User: The target is Pseudo-HPr from Gammaproteobacteria: MFQLSQQDIHLGAAASGKQEAIRQVAAALTSAGCVSAAYVDGMLQRELQTSTYLGNGIAIPHGTTDTRDLVLNTGVQVFQFPQGIEWGEGQTAYVVIRYCRAFR
The starting design is a 73-residue minibinder: MSLEEEIKKFLSIDEEKVPEEYRPLFRYFKAWIEDLYENPKKFEGYPYEEVREAVLVGNEIMDYIFKEHGLSQ

Predicted complex (target, then binder):
Amino acid sequence: MFQLSQQDIHLGAAASGKQEAIRQVAAALTSAGCVSAAYVDGMLQRELQTSTYLGNGIAIPHGTTDTRDLVLNTGVQVFQFPQGIEWGEGQTAYVVIRYCRAFR
Amino acid sequence: MSLEEEIKKFLSIDEEKVPEEYRPLFRYFKAWIEDLYENPKKFEGYPYEEVREAVLVGNEIMDYIFKEHGLSQ
């Protein structure tokens, strides 16, 4: 069961590119207590491996497997970028989501 | 609820009831979920857990929005 609050949904967000968008999502996850501050490095590294684009304007960046222990609490962050964020290979993300599930 | 039930739940939402500031976000989720429902083979190349999580997040966001705006769920 998610516990959403107003600070988990970011309408009208802006970023200069994919890396900045990922940093904003990670910062929001950190501020909400969902991940430790180091999790963002895992998210950036993971995106270098393969794109996290899911189609139709939605992307779901997440951390590498070895950053699993940096997830502290279950939570979600949702960012809407109305001008779009280039996500590689001609793909544009307008909604960027990260759902983190804490194990223990 | 099953994934199919979560999809149908989202697609039953009346856009006219969605507060105007959230309609663009709703429309991106709706377009994605409609495509998933109508063209499921297109999505077989994505990890099942990621597809399922996106649908669940869509429904949880809309449940939150309706609750916060005092709208009938």
Where does it sit?

Expert: Binder helices 2 and 4 lie across target strands carrying Val76, Val78, Val95, Ile97 and Tyr99. The target's N-terminal segment and its loop from Tyr53 to His62 flank this hydrophobic patch. All structures and binding outcomes here are predictions, with no measurements behind them. Each variant is compared with the template, the best design so far, and substitutions are always in the binder.

User: I only have budget for variants that improve binding. Does Tyr64Ala qualify?

Expert: It doesn't; predicted binding drops sharply. On helix 4, tyrosine covers target Leu4, Ser5, Gln6 and Ile9 and hydrogen-bonds to the Gln6 backbone. Alanine reaches only target Phe2 and Leu4, probably leaving this edge poorly held.

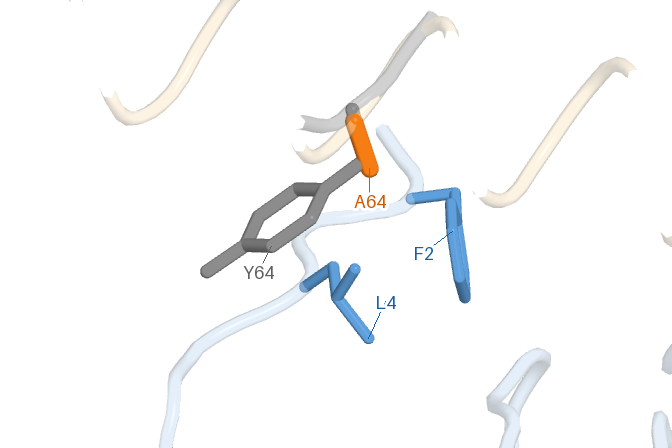
Tyr64Ala, with the old side chain gray, the new one orange, and target Phe2 and Leu4 blue. Here and below, any dashes link polar atoms that lie close in one sampled model; some don't hold up in repeat predictions, and the text doesn't count them.

User: Does Tyr28Phe tend to improve or spoil binding?

Expert: Seemingly neither, as modelled. This helix 2 ring keeps target Tyr94 and Val95 and adds Gly57 and Ile58, so the hydroxyl appears dispensable. The template stays.

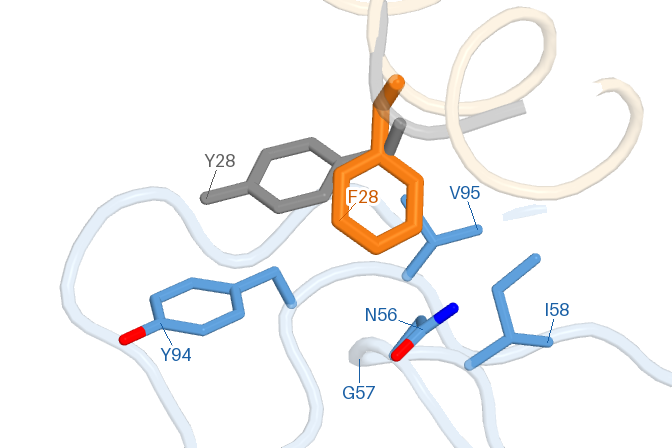
Tyr28Phe beside target Gly57, Ile58, Tyr94 and Val95.

User: Would Glu60Met tighten or loosen the grip?

Expert: Tighten it considerably, by prediction. On helix 4, glutamate lies against target Phe2, whereas methionine meets target Tyr99. A flexible, nonpolar chain plausibly suits these aromatic surroundings better than a charge. Binder Glu50 also gains a hydrogen bond to target His62. This becomes the template.

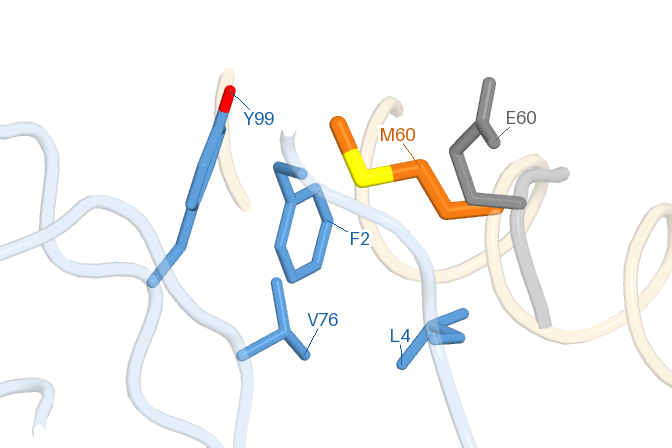
Glu60Met among target Phe2, Leu4, Val76 and Tyr99.

User: Does Phe29Arg hurt binding?

Expert: Yes, it badly hurts predicted binding. The helix 2 phenylalanine rests on target Ile58, Val95 and Ile97. Arginine loses the valine contact and likely pays for bringing a charge onto a hydrophobic surface.

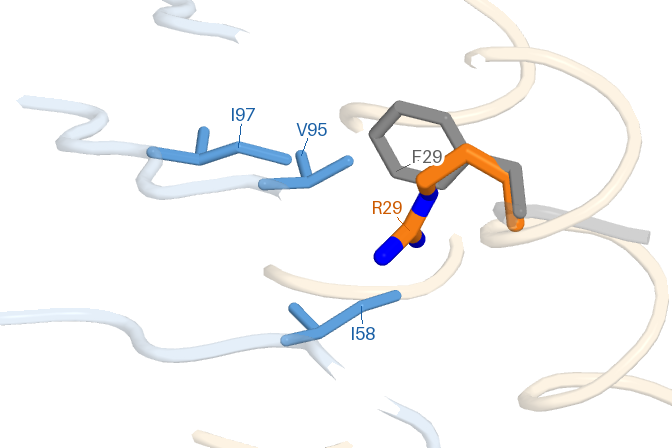
Phe29Arg facing target Ile58, Val95 and Ile97.

User: Does Phe29Tyr qualify for my budget?

Expert: It doesn't; computed binding is flat. Tyrosine touches the same target residues as phenylalanine, suggesting that an uncharged ring serves here with or without a hydroxyl.

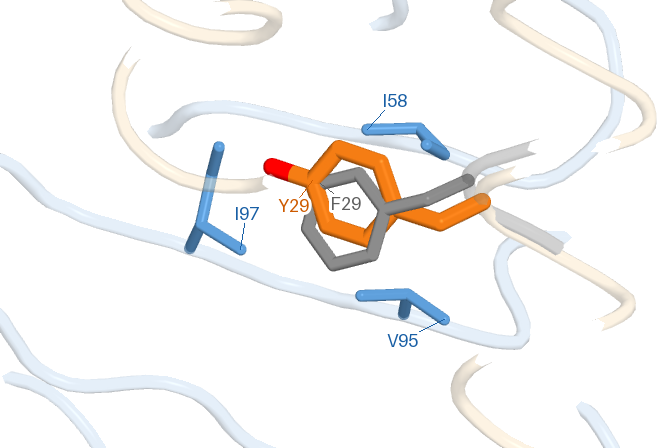
Phe29Tyr facing target Ile58, Val95 and Ile97.

User: Is Ala54Arg likely to improve or spoil binding?

Expert: It is predicted to spoil it severely. The helix 4 alanine only grazes target Leu54 and Ile97. Arginine presses against that leucine, while binder Trp32 loses its hydrogen bond to the leucine's backbone and binder Phe29 leaves target Val95. The long chain may crowd its neighbours.

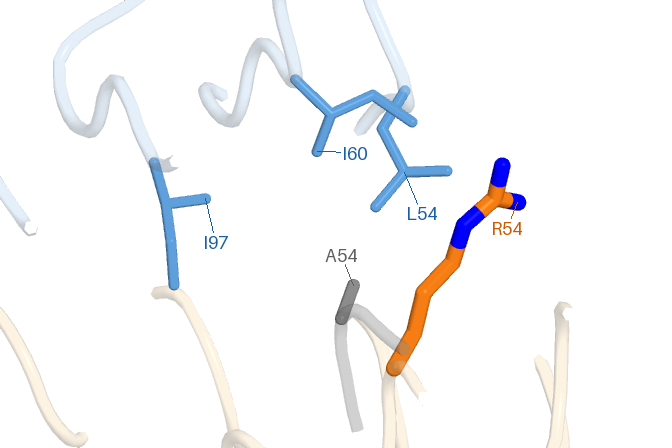
Ala54Arg near target Leu54, Ile60 and Ile97.

User: Would Glu50Tyr + Leu56Ile + Val57Tyr tighten or loosen the grip?

Expert: Loosen it greatly, in the model. Along helix 4, Tyr50 hydrogen-bonds to target His62 and the Ile60 backbone, while binder Ile56 loses a faint contact with target Tyr99. Binder Tyr57 trades target Ile97 for Phe2. Several helix 2 contacts also vanish, so added bulk may disturb the fit, though no substitution is isolated.

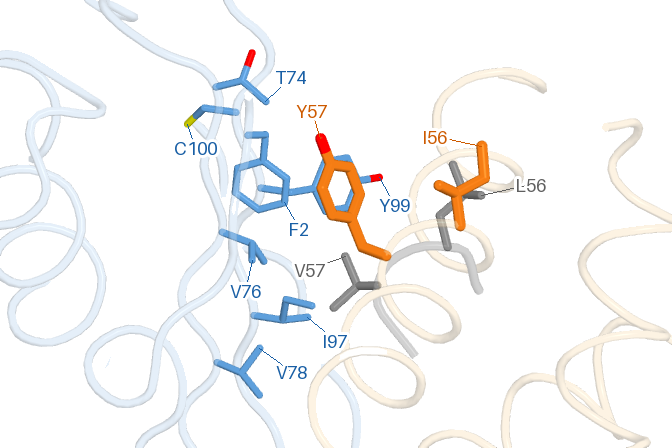
Val57Tyr and Leu56Ile with target Phe2, Val76, Ile97 and Tyr99.

User: Does Leu25Asp + Phe43Met + Glu53Lys hurt binding?

Expert: Yes, predicted binding suffers heavily, and no reliable bound arrangement emerges. In the template, Leu25 sits on target Leu11, Val78 and Val95, binder Phe43 brushes target Leu54, and binder Glu53 forms a salt bridge with target Arg101. Burying an acid and pointing lysine at arginine could each be costly.

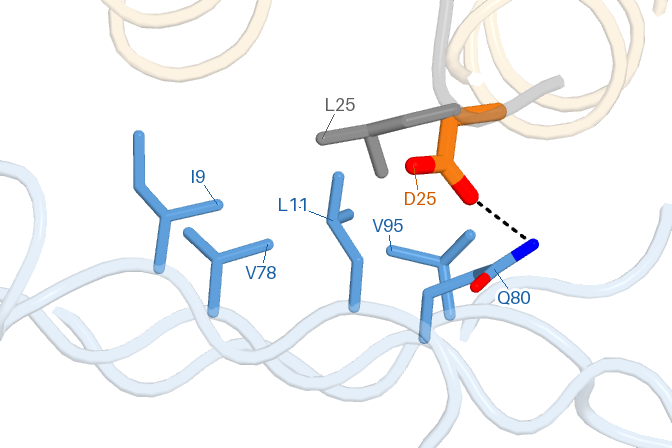
Leu25Asp with target Leu11, Val78 and Val95.

User: Does Tyr28Ile + Phe29Trp + Trp32Thr earn a place in the budget?

Expert: It doesn't; expected binding goes down. On helix 2, Ile28 adds target Gly57 and Ile58, and binder Trp29 adds target Val78. However, binder Thr32 keeps only target Ile58, giving up tryptophan's hydrogen bonds to the target backbone at Leu54 and Gly55. Binder Leu25 also slips off target Leu11 and Val78. These losses may outweigh the new packing.

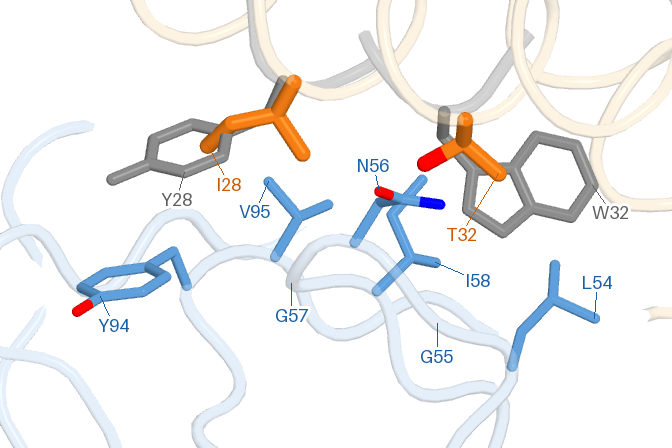
Trp32Thr and Tyr28Ile with target Leu54, Gly55, Ile58 and Val95.

User: Does Glu21Leu + Glu50Pro + Glu53Trp tend to improve or spoil binding?

Expert: It tends to spoil it, as computed. Binder Leu21 settles closer to target Leu11, but proline loses the hydrogen bond to target His62 and may strain helix 4. Tryptophan lies against target Tyr99 and Arg101 without the salt bridge. Packing seems a poor exchange for these polar links.

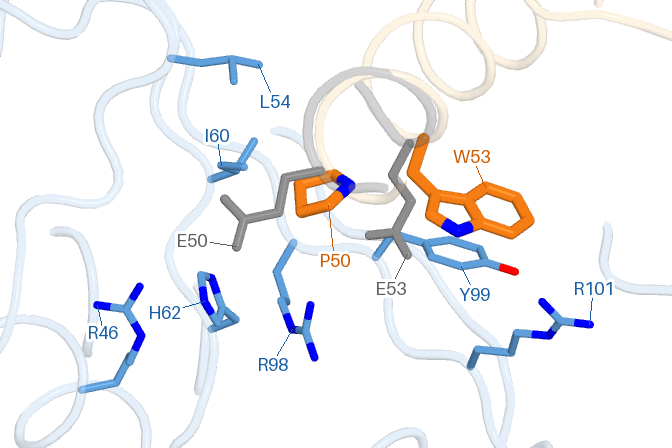
Glu53Trp and Glu50Pro with target Ile60, His62, Tyr99 and Arg101.

User: Would Glu50Asp + Glu53Asp + Tyr64Thr tighten or loosen the grip?

Expert: Tighten it, the prediction says. Binder Asp50 keeps the hydrogen bond to target His62 and now nestles against target Leu54, Ile60 and His62. Binder Asp53 retains the salt bridge, and Thr64 hydrogen-bonds to the target backbone at Leu4 instead of Gln6. Shorter acids may make the same links while giving up less freedom of motion. All three enter the template.

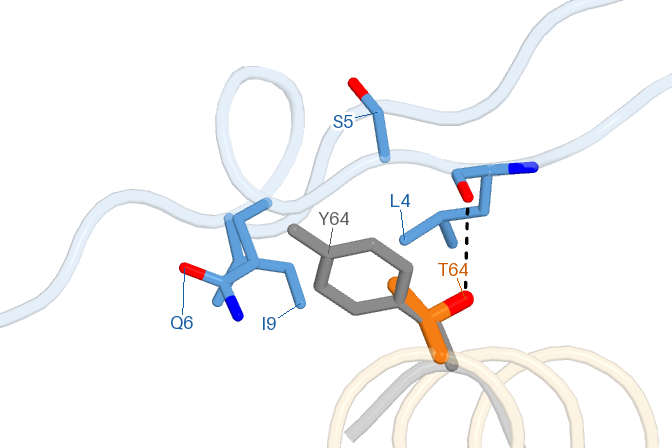
Tyr64Thr beside target Leu4, Ser5, Gln6 and Ile9.

User: Does the reversal, Thr64Tyr, hurt binding?

Expert: No, predicted binding is essentially unchanged. Tyrosine regains target Ile9 and the Gln6 backbone, while binder Ile61 and Glu68 lose their respective contacts with those residues. This even trade suggests that the preceding gain comes mainly from the aspartate pair. Thr64 stays.

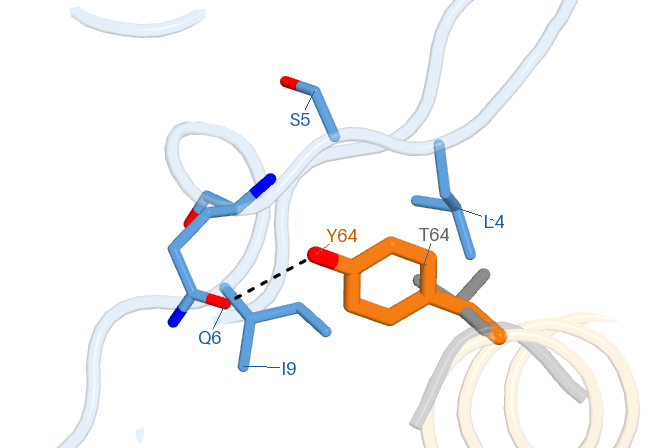
Thr64Tyr beside target Leu4, Ser5, Gln6 and Ile9.

User: Is Asp50Gly + Leu56Ile + Ile61Lys worth my budget?

Expert: It isn't; predicted binding falls steeply, and the binder cannot be placed with confidence. Glycine removes the side chain that bonds to target His62, and lysine puts a charge where isoleucine meets target Ile9 and Val78. Either might matter more than changing binder Leu56, which hardly reaches the target.

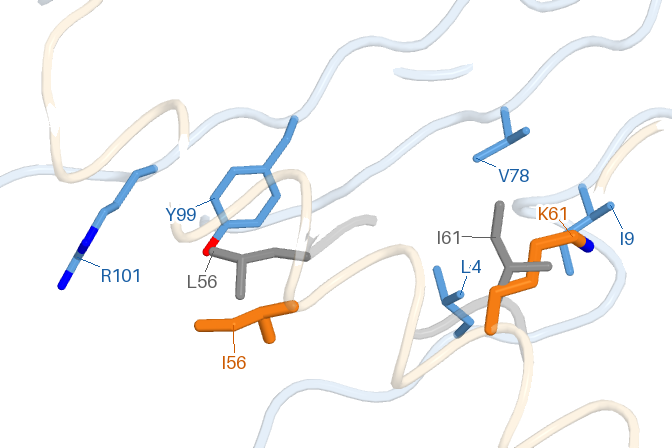
Ile61Lys and Leu56Ile with target Ile9, Val78, Tyr99 and Arg101.

User: Should I expect Tyr28Leu + Asp50Thr + Glu68His to improve or spoil binding?

Expert: It is expected to spoil it badly. Binder Leu28 keeps target Tyr94 and Val95, and binder His68 adds a hydrogen bond to target Gln6. But threonine loses target His62 and Leu54, and binder Leu25 leaves target Leu11 and Val78. Those losses are plausible causes, though the substitutions cannot be separated.

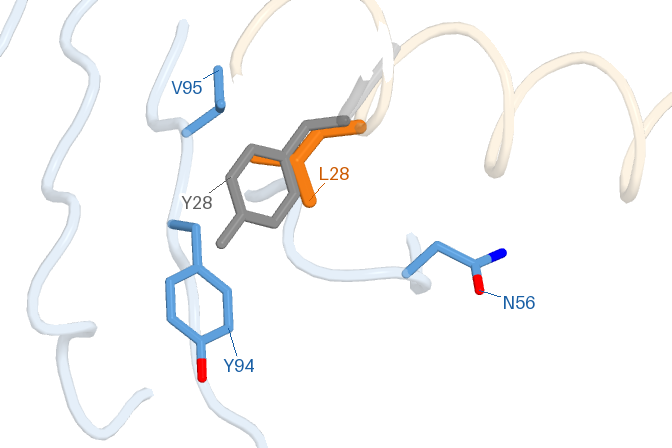
Tyr28Leu near target Asn56, Tyr94 and Val95.

User: Would Trp32Asn + Thr64Met + Lys67Leu tighten or loosen the grip?

Expert: Likely neither, as modelled. Asparagine loses the hydrogen bonds to the target's Leu54 and Gly55 backbone, but binder Tyr46 picks up the first. Methionine exchanges threonine's hydrogen bond for wider packing, out to target Gln6 and Ile9, and binder Leu67 makes no lasting contact. Gains may offset losses; the template stays.

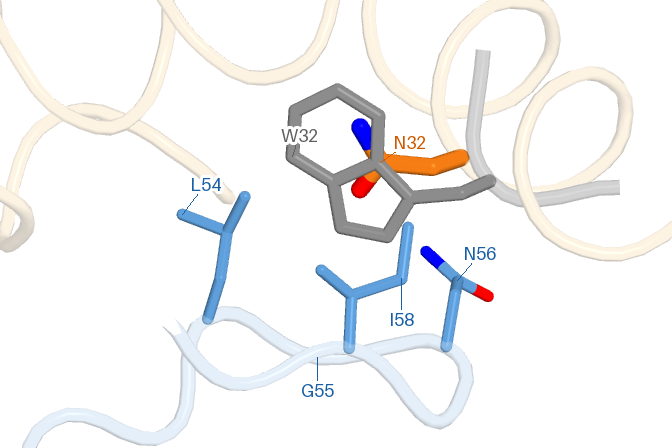
Trp32Asn with target Leu54, Gly55, Asn56 and Ile58.

User: Does Glu21Ile + Asp50Asn + Glu68Asp hurt binding?

Expert: Yes, it hurts computed binding. Isoleucine still touches target Leu11, and binder Asp68 gains a hydrogen bond to target Gln6. Asparagine keeps target Ile60 but loses Leu54 and His62, hinting that the acid matters at binder position 50.

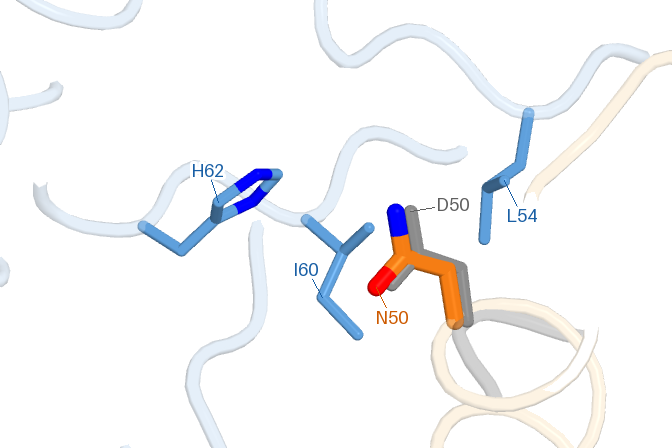
Asp50Asn with target Leu54, Ile60 and His62.

User: Does Tyr28Val + Ile61Ala + Leu71Ile qualify for the budget?

Expert: It qualifies; predicted binding goes up. Valine keeps target Val95 and trades Tyr94 for Ile58, while binder Trp32 regains target Asn56. Alanine only skims target Leu4 and Ile9, and binder loop position 71 has no steady contact either way. Smaller side chains may let the helices settle, but the contacts don't clearly explain the gain. This is the new template.

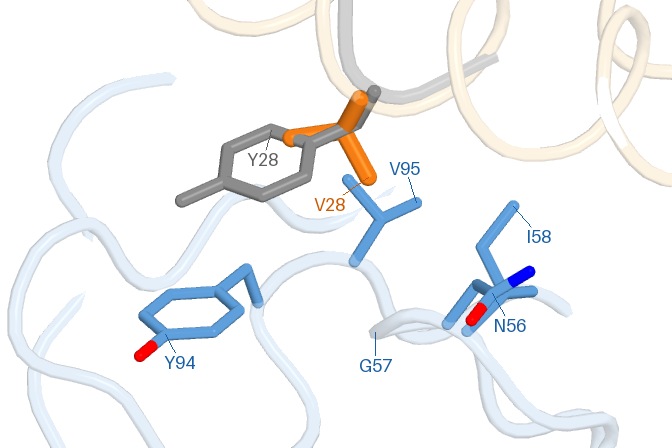
Tyr28Val with target Asn56, Ile58, Tyr94 and Val95.

User: Does Glu21Ile + Leu25Val + Val57Trp tend to improve or spoil binding?

Expert: It spoils it greatly, by prediction. Isoleucine scarcely reaches target Leu11, and binder Val25 loses target Leu11 and Val78 while gaining Gln80. Tryptophan swaps target Tyr99 for Val78. Shrinking one central side chain while enlarging another may unsettle the helices on the strands.

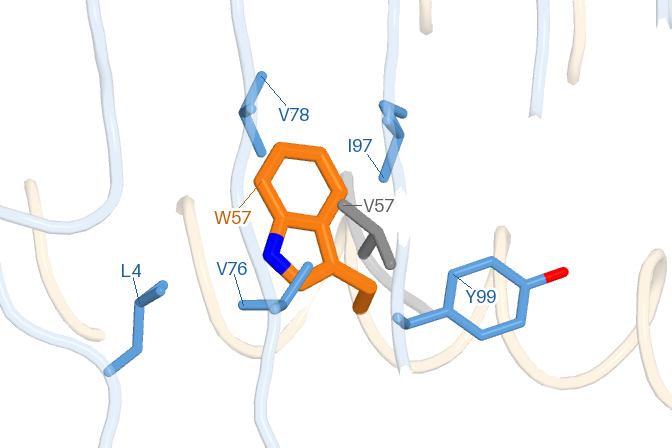
Val57Trp with target Val76, Val78, Ile97 and Tyr99.

User: On this template, would Thr64Tyr tighten or loosen the grip?

Expert: Neither, the prediction suggests. Tyrosine extends to target Gln6 and Ile9 but loses threonine's backbone hydrogen bond, and binder Glu68 leaves target Gln6. The exchange again looks even, so threonine remains.

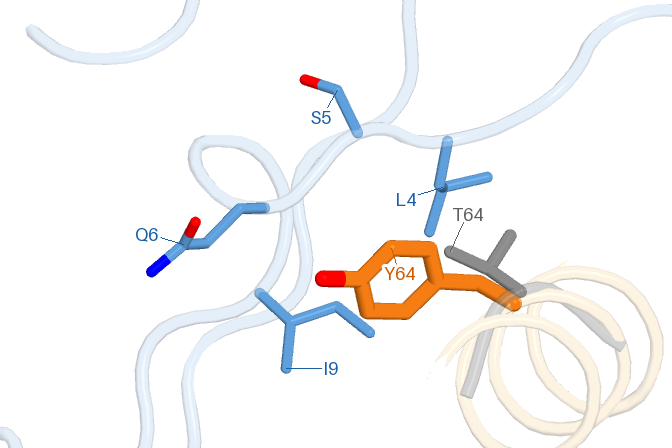
Thr64Tyr with target Leu4, Ser5, Gln6 and Ile9.

User: Which design ranks best overall?

Expert: The one carrying Tyr28Val + Glu50Asp + Glu53Asp + Glu60Met + Ile61Ala + Tyr64Thr + Leu71Ile. It is predicted to bind far better than the start, with a confidently modelled interface. Its sequence is: MSLEEEIKKFLSIDEEKVPEEYRPLFRVFKAWIEDLYENPKKFEGYPYEDVRDAVLVGNMAMDTIFKEHGISQ

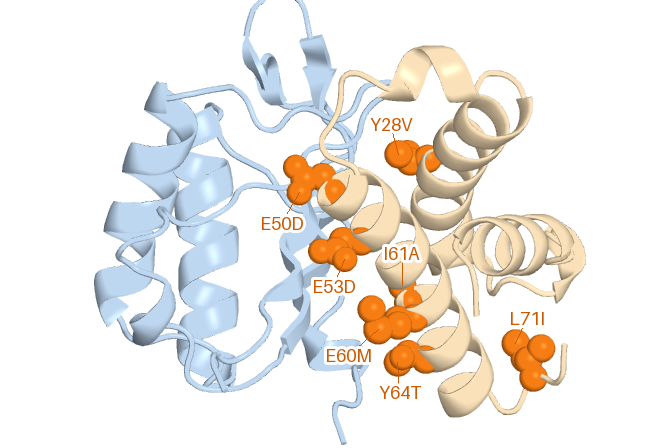
The final complex, with the target pale blue, the binder pale orange, and side chains that differ from the start as orange spheres.

User: What does this target want from a binder?

Expert: The predictions favor a nonpolar centre, with binder Leu25, Val28, Phe29 and Val57 over the target's strands and Ile58. Tyrosine also serves at binder position 29. Methionine at 60, beside target Phe2 and Tyr99, is the one large gain traceable to a single substitution.

At the rim, they favor aspartates at binder positions 50 and 53, facing target His62 and Arg101. Binder Trp32 holds the target backbone at Leu54 and Gly55, although asparagine is tolerated in one combination. Binder position 64 needs to engage the target's N-terminal segment, which threonine and tyrosine do about equally well.

They disfavor arginine at binder positions 29 and 54, and alanine at 64. Less certainly, because these come in combinations, they argue against charges at 25 or 61, large rings at 57, and removing the acids at 50 and 53.